User: A tryptophan on a helix, with aliphatic side chains nearby, marks this site on a bacterial CRP-like cAMP-activated global transcriptional regulator.

The target is: MSLVKLRKGQSLFKEGDDGDHLYVIASGKVKLGTKSPDGRENLLMILGPGDMFGELSLFDSGPRTATATAVTDSKLLSLGQNKVIPWVREHPEVSLQLLSRLASRLRRTNEVVGDLVFSDVPGRVAKALIDLGVKFGEQKPEGLHVSHDLTQEELAQLVGASRETVNKALADFAQRGWIRLGASSGSSATPIALRACFPDSPQI

The starting nanobody is: QVQLQESGGGLVQAGGSLRLSCVASGRISNPLFMVWFRQAPGKERKFVAAIVLSLSAAAESVKGRFTISRDNAKNTVHLQMNSLKPEDTAVYYCHSSLDFLYISYWGKGTQVTVSS

This is the structural model for those sequences.
């Protein structure tokens, strides 16, 4: 197992590359994204310390389905498939953990598909803020403080809408008192009461 | 749900040793990976050491002094801390992320205090 250092903006691997390593984040944040045929970028997720990724390519023998890019300076632990595959064979309980991850990912994908069909941009923004708050939030006296380290463009890519449309939704949430906006590189530090916009989720 | 519980912290003089334990319970035993972090007052959580499968790594600041190991029979990960220094004083947390939403499972932590 080896240490990999990434500078902000550096690509770890690109969509289409062969994948034979998994990674665990020791420090920093990493984004997973794809590129549409017309060149627009979308973010699938943002990962932080203690997250694992890249493991699925080890089992389906397919190419990387996303580009992994450092959002901040990052340090990763790297483990090759020559260590992973024998371990899984010797420890069947690891297979249950991998299946649980796949089931959770499939459930989330079904939700995202449903959101694209039935939810509007404000609803998707609200859901993204809750997800970021669950993952990177700190409880403070004024509410749940979310320091996501994303640019405005990256947040828009995560939501799947234009930066302008996302900013309008954020401004509306702030005017309603549901969030408070920090600096433009920023944070939201208010508990979110967006019941009409949110599906019930046991993960919060 | 997976629950993580840290133990083994305490007060120790510089140069001493402590052994921290992290026990995972709930639906999944022998988590694929476990990571130790520490947080000094007023500072961000910092990476200390990780074990992925049977392979381990440690932060440069603790390399050679701290050793992480796994006891699969007891569903426990240990952090052996030797040659402790006052700057090692922090709350120590074990962590693992096991689902797609990356919901973090953090324990309450265990306090380690190293007096000079």

How should I read its mutants?

Reply: Every structure and binding change here is a computed prediction, not an observation. Numbering is sequential along each chain, without an antibody scheme, and all substitutions are in the binder.

User: What does proline 31 to isoleucine do in CDR1?

Reply: Pro31 only grazes target Gln97. The mutant comes out behind in the prediction, with no reliable placement on the target. Proline's rigid ring may help shape the loop.

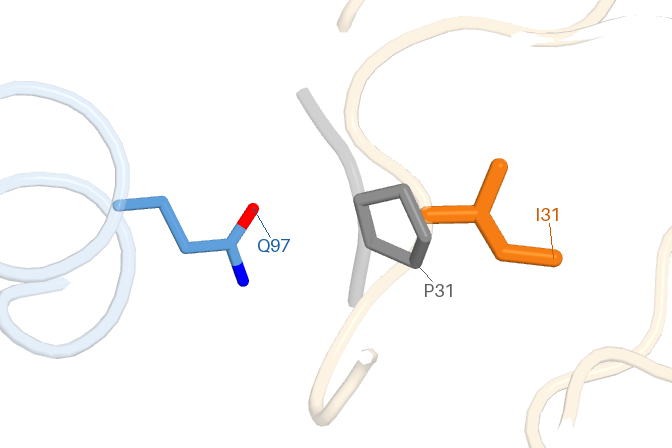
Proline 31 to isoleucine beside target Gln97, with the old side chain gray, the new one orange and target residues blue. Dashes in these pictures mark polar contacts in a single prediction; the text goes by what most predictions agree on, which may be fewer bonds.

User: And leucine 53 to asparagine in CDR2?

Reply: Leu53 rests against target Leu79, Val84 and Trp87. The prediction puts this mutant far behind, and no dependable complex emerges. A polar amide probably suits that greasy pocket poorly.

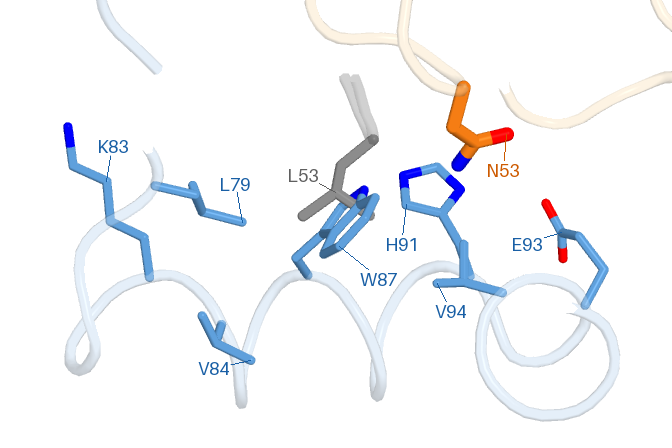
Leucine 53 to asparagine, near target Leu79, Val84 and Trp87.

User: What about leucine 53 to phenylalanine with alanine 57 to glutamate?

Reply: Leu53 occupies that pocket, while Ala57, also in CDR2, touches target Leu77. The pair comes out ahead and becomes the current lead. Phe53 meets target Val84 and Trp87, Glu57 reaches target Met1 and Leu77, and binder Asp99 gains a salt bridge to target Arg101. An aromatic ring may fill the pocket better, though neither substitution is tested alone.

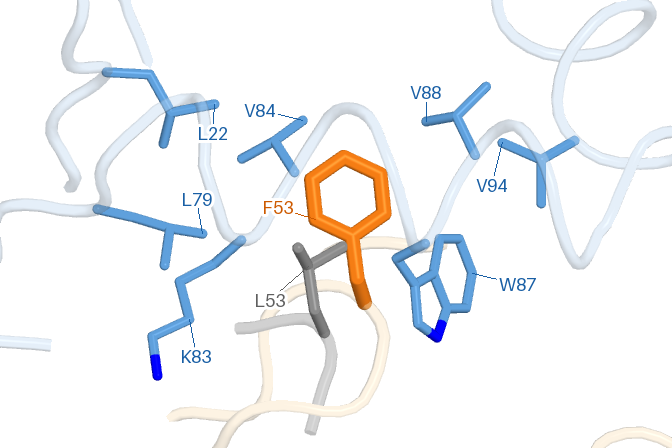
Leucine 53 to phenylalanine, among target Leu22, Val84 and Trp87.

User: How does serine 97 to arginine fare in CDR3?

Reply: Ser97 hydrogen-bonds to target Asp51. This mutant falls far behind in the prediction and cannot be placed with confidence. Despite its complementary charge, arginine may be too large here.

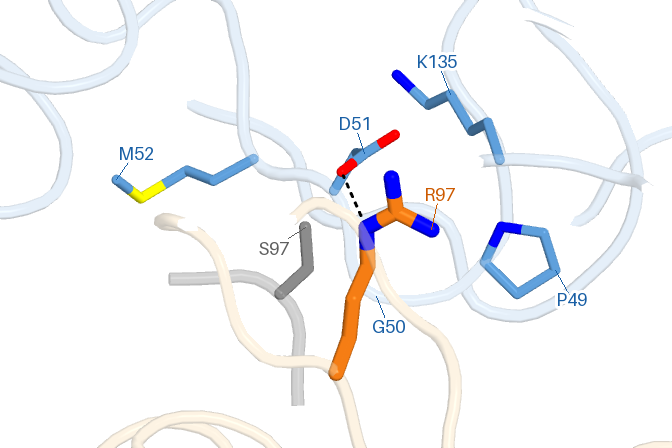
Serine 97 to arginine, near target Gly50, Asp51 and Lys135.

User: And leucine 55 to glutamate in CDR2?

Reply: Leu55 lies against target Leu79 and Lys83. The mutant comes out ahead, making it the current lead. Glu55 keeps those contacts, adds target Met1 and forms a salt bridge with Lys83. Charge pairing plausibly helps, although binder Asp99 loses its own bridge.

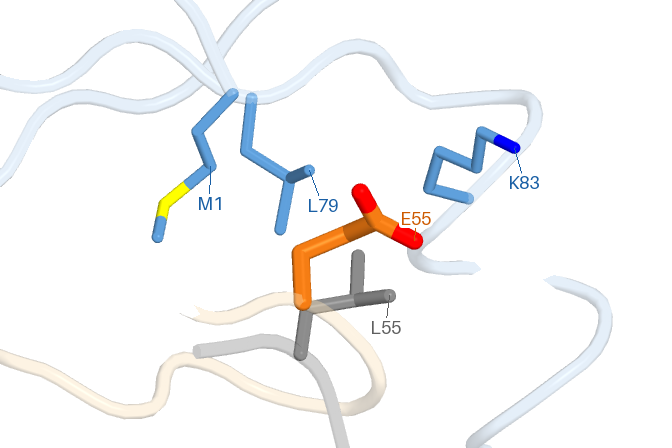
Leucine 55 to glutamate, with target Met1, Leu79 and Lys83.

User: What about valine 52 to alanine, histidine 95 to leucine and tyrosine 102 to glutamine?

Reply: In CDR2, Val52 touches target Met1, Val24 and Leu79. In CDR3, His95 meets target Gly50, and Tyr102 brushes target Ser104 and Lys135. The combination lands far behind in the prediction. The binder shifts, Ala52 barely reaches the surface, Leu95 still meets Gly50, and Gln102 finds no stable partner. Lost nonpolar bulk at 52 is one possible cause.

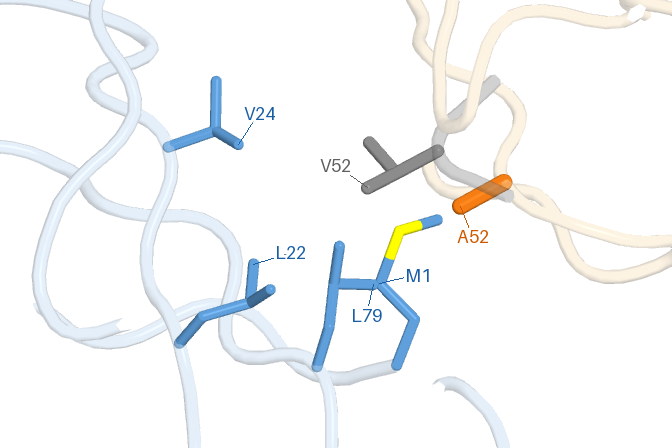
Valine 52 to alanine, near target Met1, Val24 and Leu79.

User: And serine 29 to glutamine with phenylalanine 53 to tryptophan?

Reply: Ser29 in CDR1 makes a backbone hydrogen bond to target Gln97, and Phe53 sits among target Leu22, Leu79, Val84 and Trp87. This pair comes out behind. The binder moves, Gln29 loses that bond, and Trp53 lies against target Trp87, His91, Glu93 and Val94. The larger ring may fit the pocket less easily.

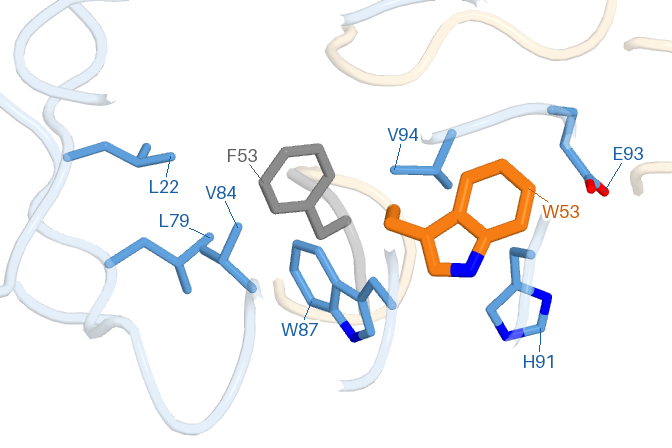
Phenylalanine 53 to tryptophan, with target Trp87, His91 and Val94.

User: What comes of phenylalanine 33 to threonine, valine 52 to leucine and phenylalanine 100 to lysine?

Reply: Phe33 in CDR1 touches target Met52, Val52 covers the target's Val24 patch, and Phe100 in CDR3 meets target Met45 and Arg105. The prediction puts this mutant ahead, so it becomes the current lead. Leu52 contacts target Met1, Val24 and Leu77, while Thr33 and Lys100 make only glancing contact. Binder Asn30 gains target Trp87 and Val94, and binder Asp99 bonds backbone to backbone with target Arg101. The loops may settle better, but no single substitution can take the credit.

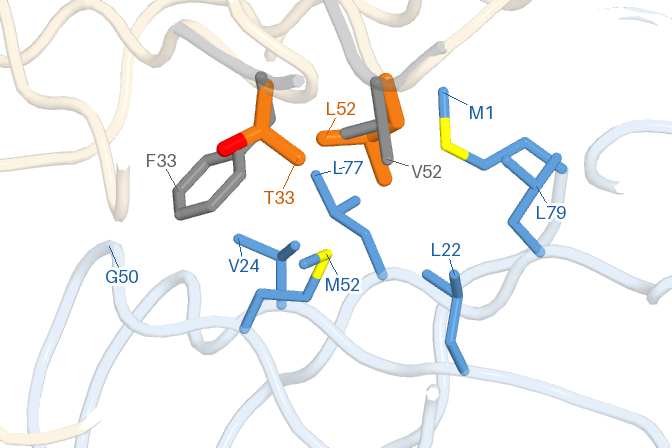
Valine 52 to leucine and phenylalanine 33 to threonine, near target Val24, Met52 and Leu77.

User: How about asparagine 30 to isoleucine with lysine 100 to phenylalanine?

Reply: Besides touching target Trp87 and Val94, Asn30 hydrogen-bonds to target Glu93. Lys100 skims target Arg101 and Ser104. The mutant comes out behind. Phe100 packs along the target's Arg101 helix, but Ile30 loses Trp87, Val94 and the Glu93 bond, and binder Ser29 and Leu32 lose their backbone bonds to target Gln97. Those CDR1 losses may outweigh the added packing.

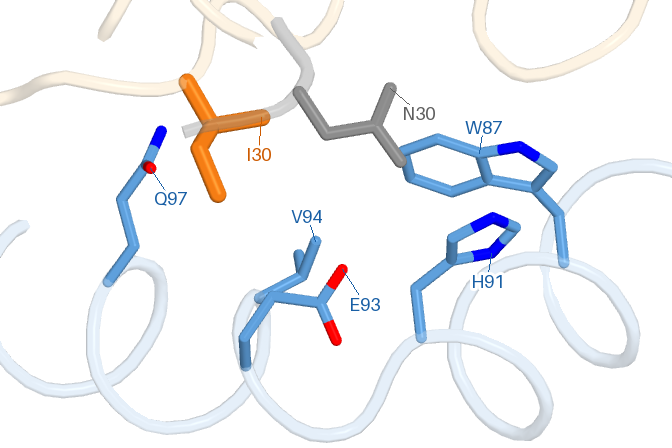
Asparagine 30 to isoleucine, beside target Trp87, Glu93 and Gln97.

User: And leucine 32 to isoleucine with leucine 52 to isoleucine?

Reply: Leu32 in CDR1 contacts target Val94, Gln97 and Leu98, and Leu52 covers target Met1, Val24 and Leu77. The prediction is about level, so the current lead stays. Both isoleucines keep those contacts and add a little packing, suggesting that either branching pattern fits.

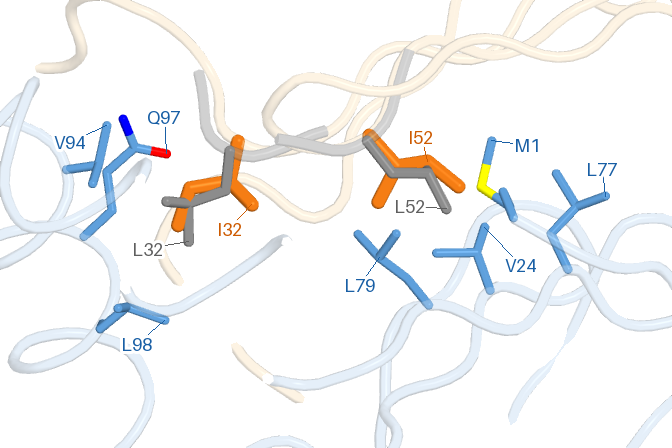
Leucine 32 to isoleucine and leucine 52 to isoleucine, with target Val24, Leu77, Val94 and Leu98.

User: What about phenylalanine 53 to tyrosine with leucine 101 to serine?

Reply: Phe53 now nestles among target Leu22, Met52, Leu79, Val84, Trp87 and Val88. Leu101 in CDR3 rests on target Met45 and Arg105. Together the substitutions come out far behind. Tyr53 gives up most of the pocket and hydrogen-bonds to target His91 and Glu93, while Ser101 has no lasting contact. Added polarity probably costs packing at both places.

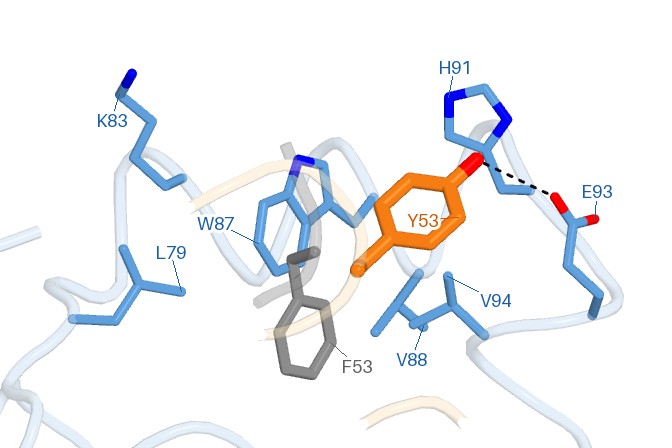
Phenylalanine 53 to tyrosine, near target Trp87, His91 and Glu93.

User: And leucine 98 to isoleucine with aspartate 99 to glycine, in CDR3?

Reply: Binder Leu98 brushes target Gln97 and Arg101, and Asp99 bonds to that arginine's backbone. The mutant comes out roughly even, leaving the current lead in place. Ile98 leans on Gln97 and Gly99 keeps the backbone bond, so the acidic side chain seems dispensable.

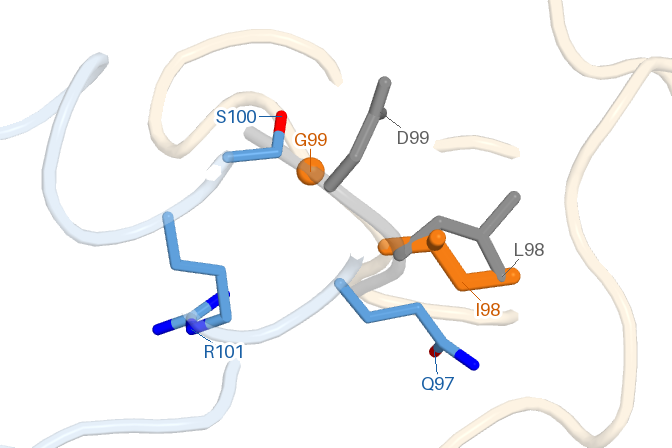
Aspartate 99 to glycine and leucine 98 to isoleucine, beside target Gln97 and Arg101.

User: How do alanine 50 to serine and leucine 101 to alanine fare?

Reply: Ala50 in CDR2 grazes target Leu77, and Leu101 lies on target Met45 and Arg105. This mutant ends up behind in the prediction. Ser50 remains peripheral. Ala101 keeps Arg105 and gains a backbone bond to target Ser104, but loses Met45. As with serine at 101, the side chain may be too short.

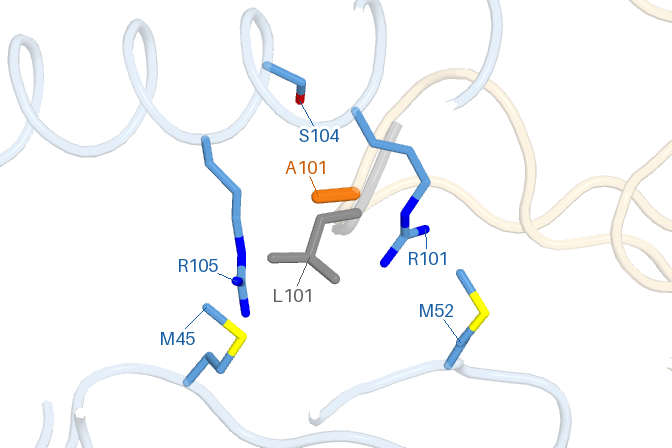
Leucine 101 to alanine, with target Met45, Ser104 and Arg105.

User: And serine 56 to threonine in CDR2?

Reply: Ser56 scarcely reaches target Met1. The prediction is essentially unchanged, and the current lead stands. Thr56 makes equally light contact, so its extra methyl probably has little to do.

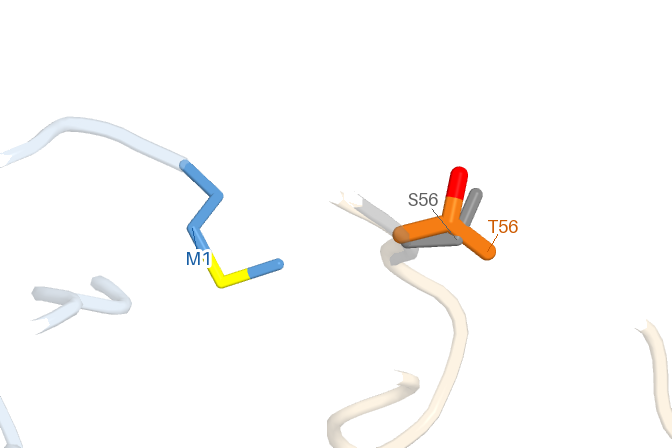
Serine 56 to threonine, near target Met1.

User: What about proline 31 to asparagine with phenylalanine 53 to tryptophan?

Reply: Pro31 lightly touches target Trp87 and Gln97, and Phe53 fills the pocket. The pair comes out far behind. Trp53 stays in the pocket and Asn31 hydrogen-bonds to target Glu93, but binder Asn30 loses its Glu93 bond and Trp87 contact, and binder Ser29 its Gln97 bond. The new contacts alone do not explain the drop; a disturbed CDR1 or a crowded pocket might.

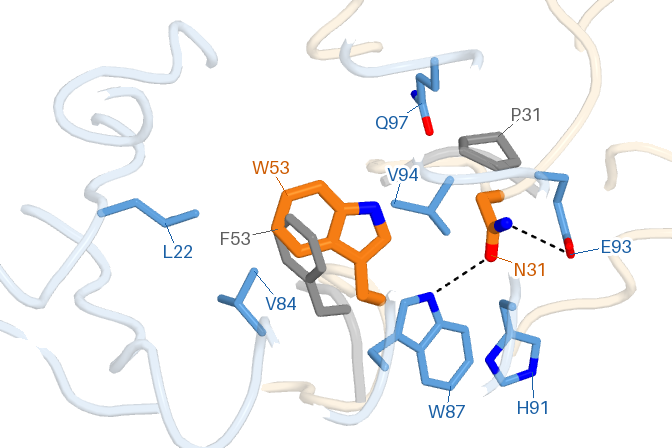
Phenylalanine 53 to tryptophan and proline 31 to asparagine, among target Trp87, Glu93 and Val94.

User: Which design is best overall?

Reply: The current lead, carrying Thr33, Leu52, Phe53, Glu55, Glu57 and Lys100, comes out far ahead of the start in the prediction, with a confidently modelled interface.

Its sequence is: QVQLQESGGGLVQAGGSLRLSCVASGRISNPLTMVWFRQAPGKERKFVAAILFSESEAAESVKGRFTISRDNAKNTVHLQMNSLKPEDTAVYYCHSSLDKLYISYWGKGTQVTVSS

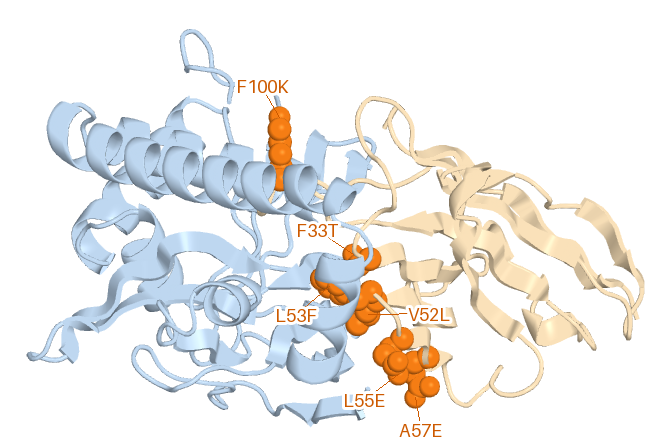
The whole final complex, with the target pale blue, the binder pale orange and side chains that differ from the start as orange spheres.

User: What does this target want from a binder?

Reply: The predictions favor phenylalanine at binder position 53, in the pocket beside target Trp87, leucine or isoleucine at 32 and 52, and leucine at 101 against target Met45. Around that nonpolar core, they favor glutamate at 55 near target Lys83, although the salt bridge does not persist in the final model. In CDR1 they favor keeping Pro31, Asn30 bonded to target Glu93, and the backbone bonds to target Gln97.

They disfavor asparagine at 53, isoleucine at 31 and arginine at 97. Tyrosine or tryptophan at 53 and small side chains at 52 or 101 also look best avoided, though that evidence comes only from combined substitutions.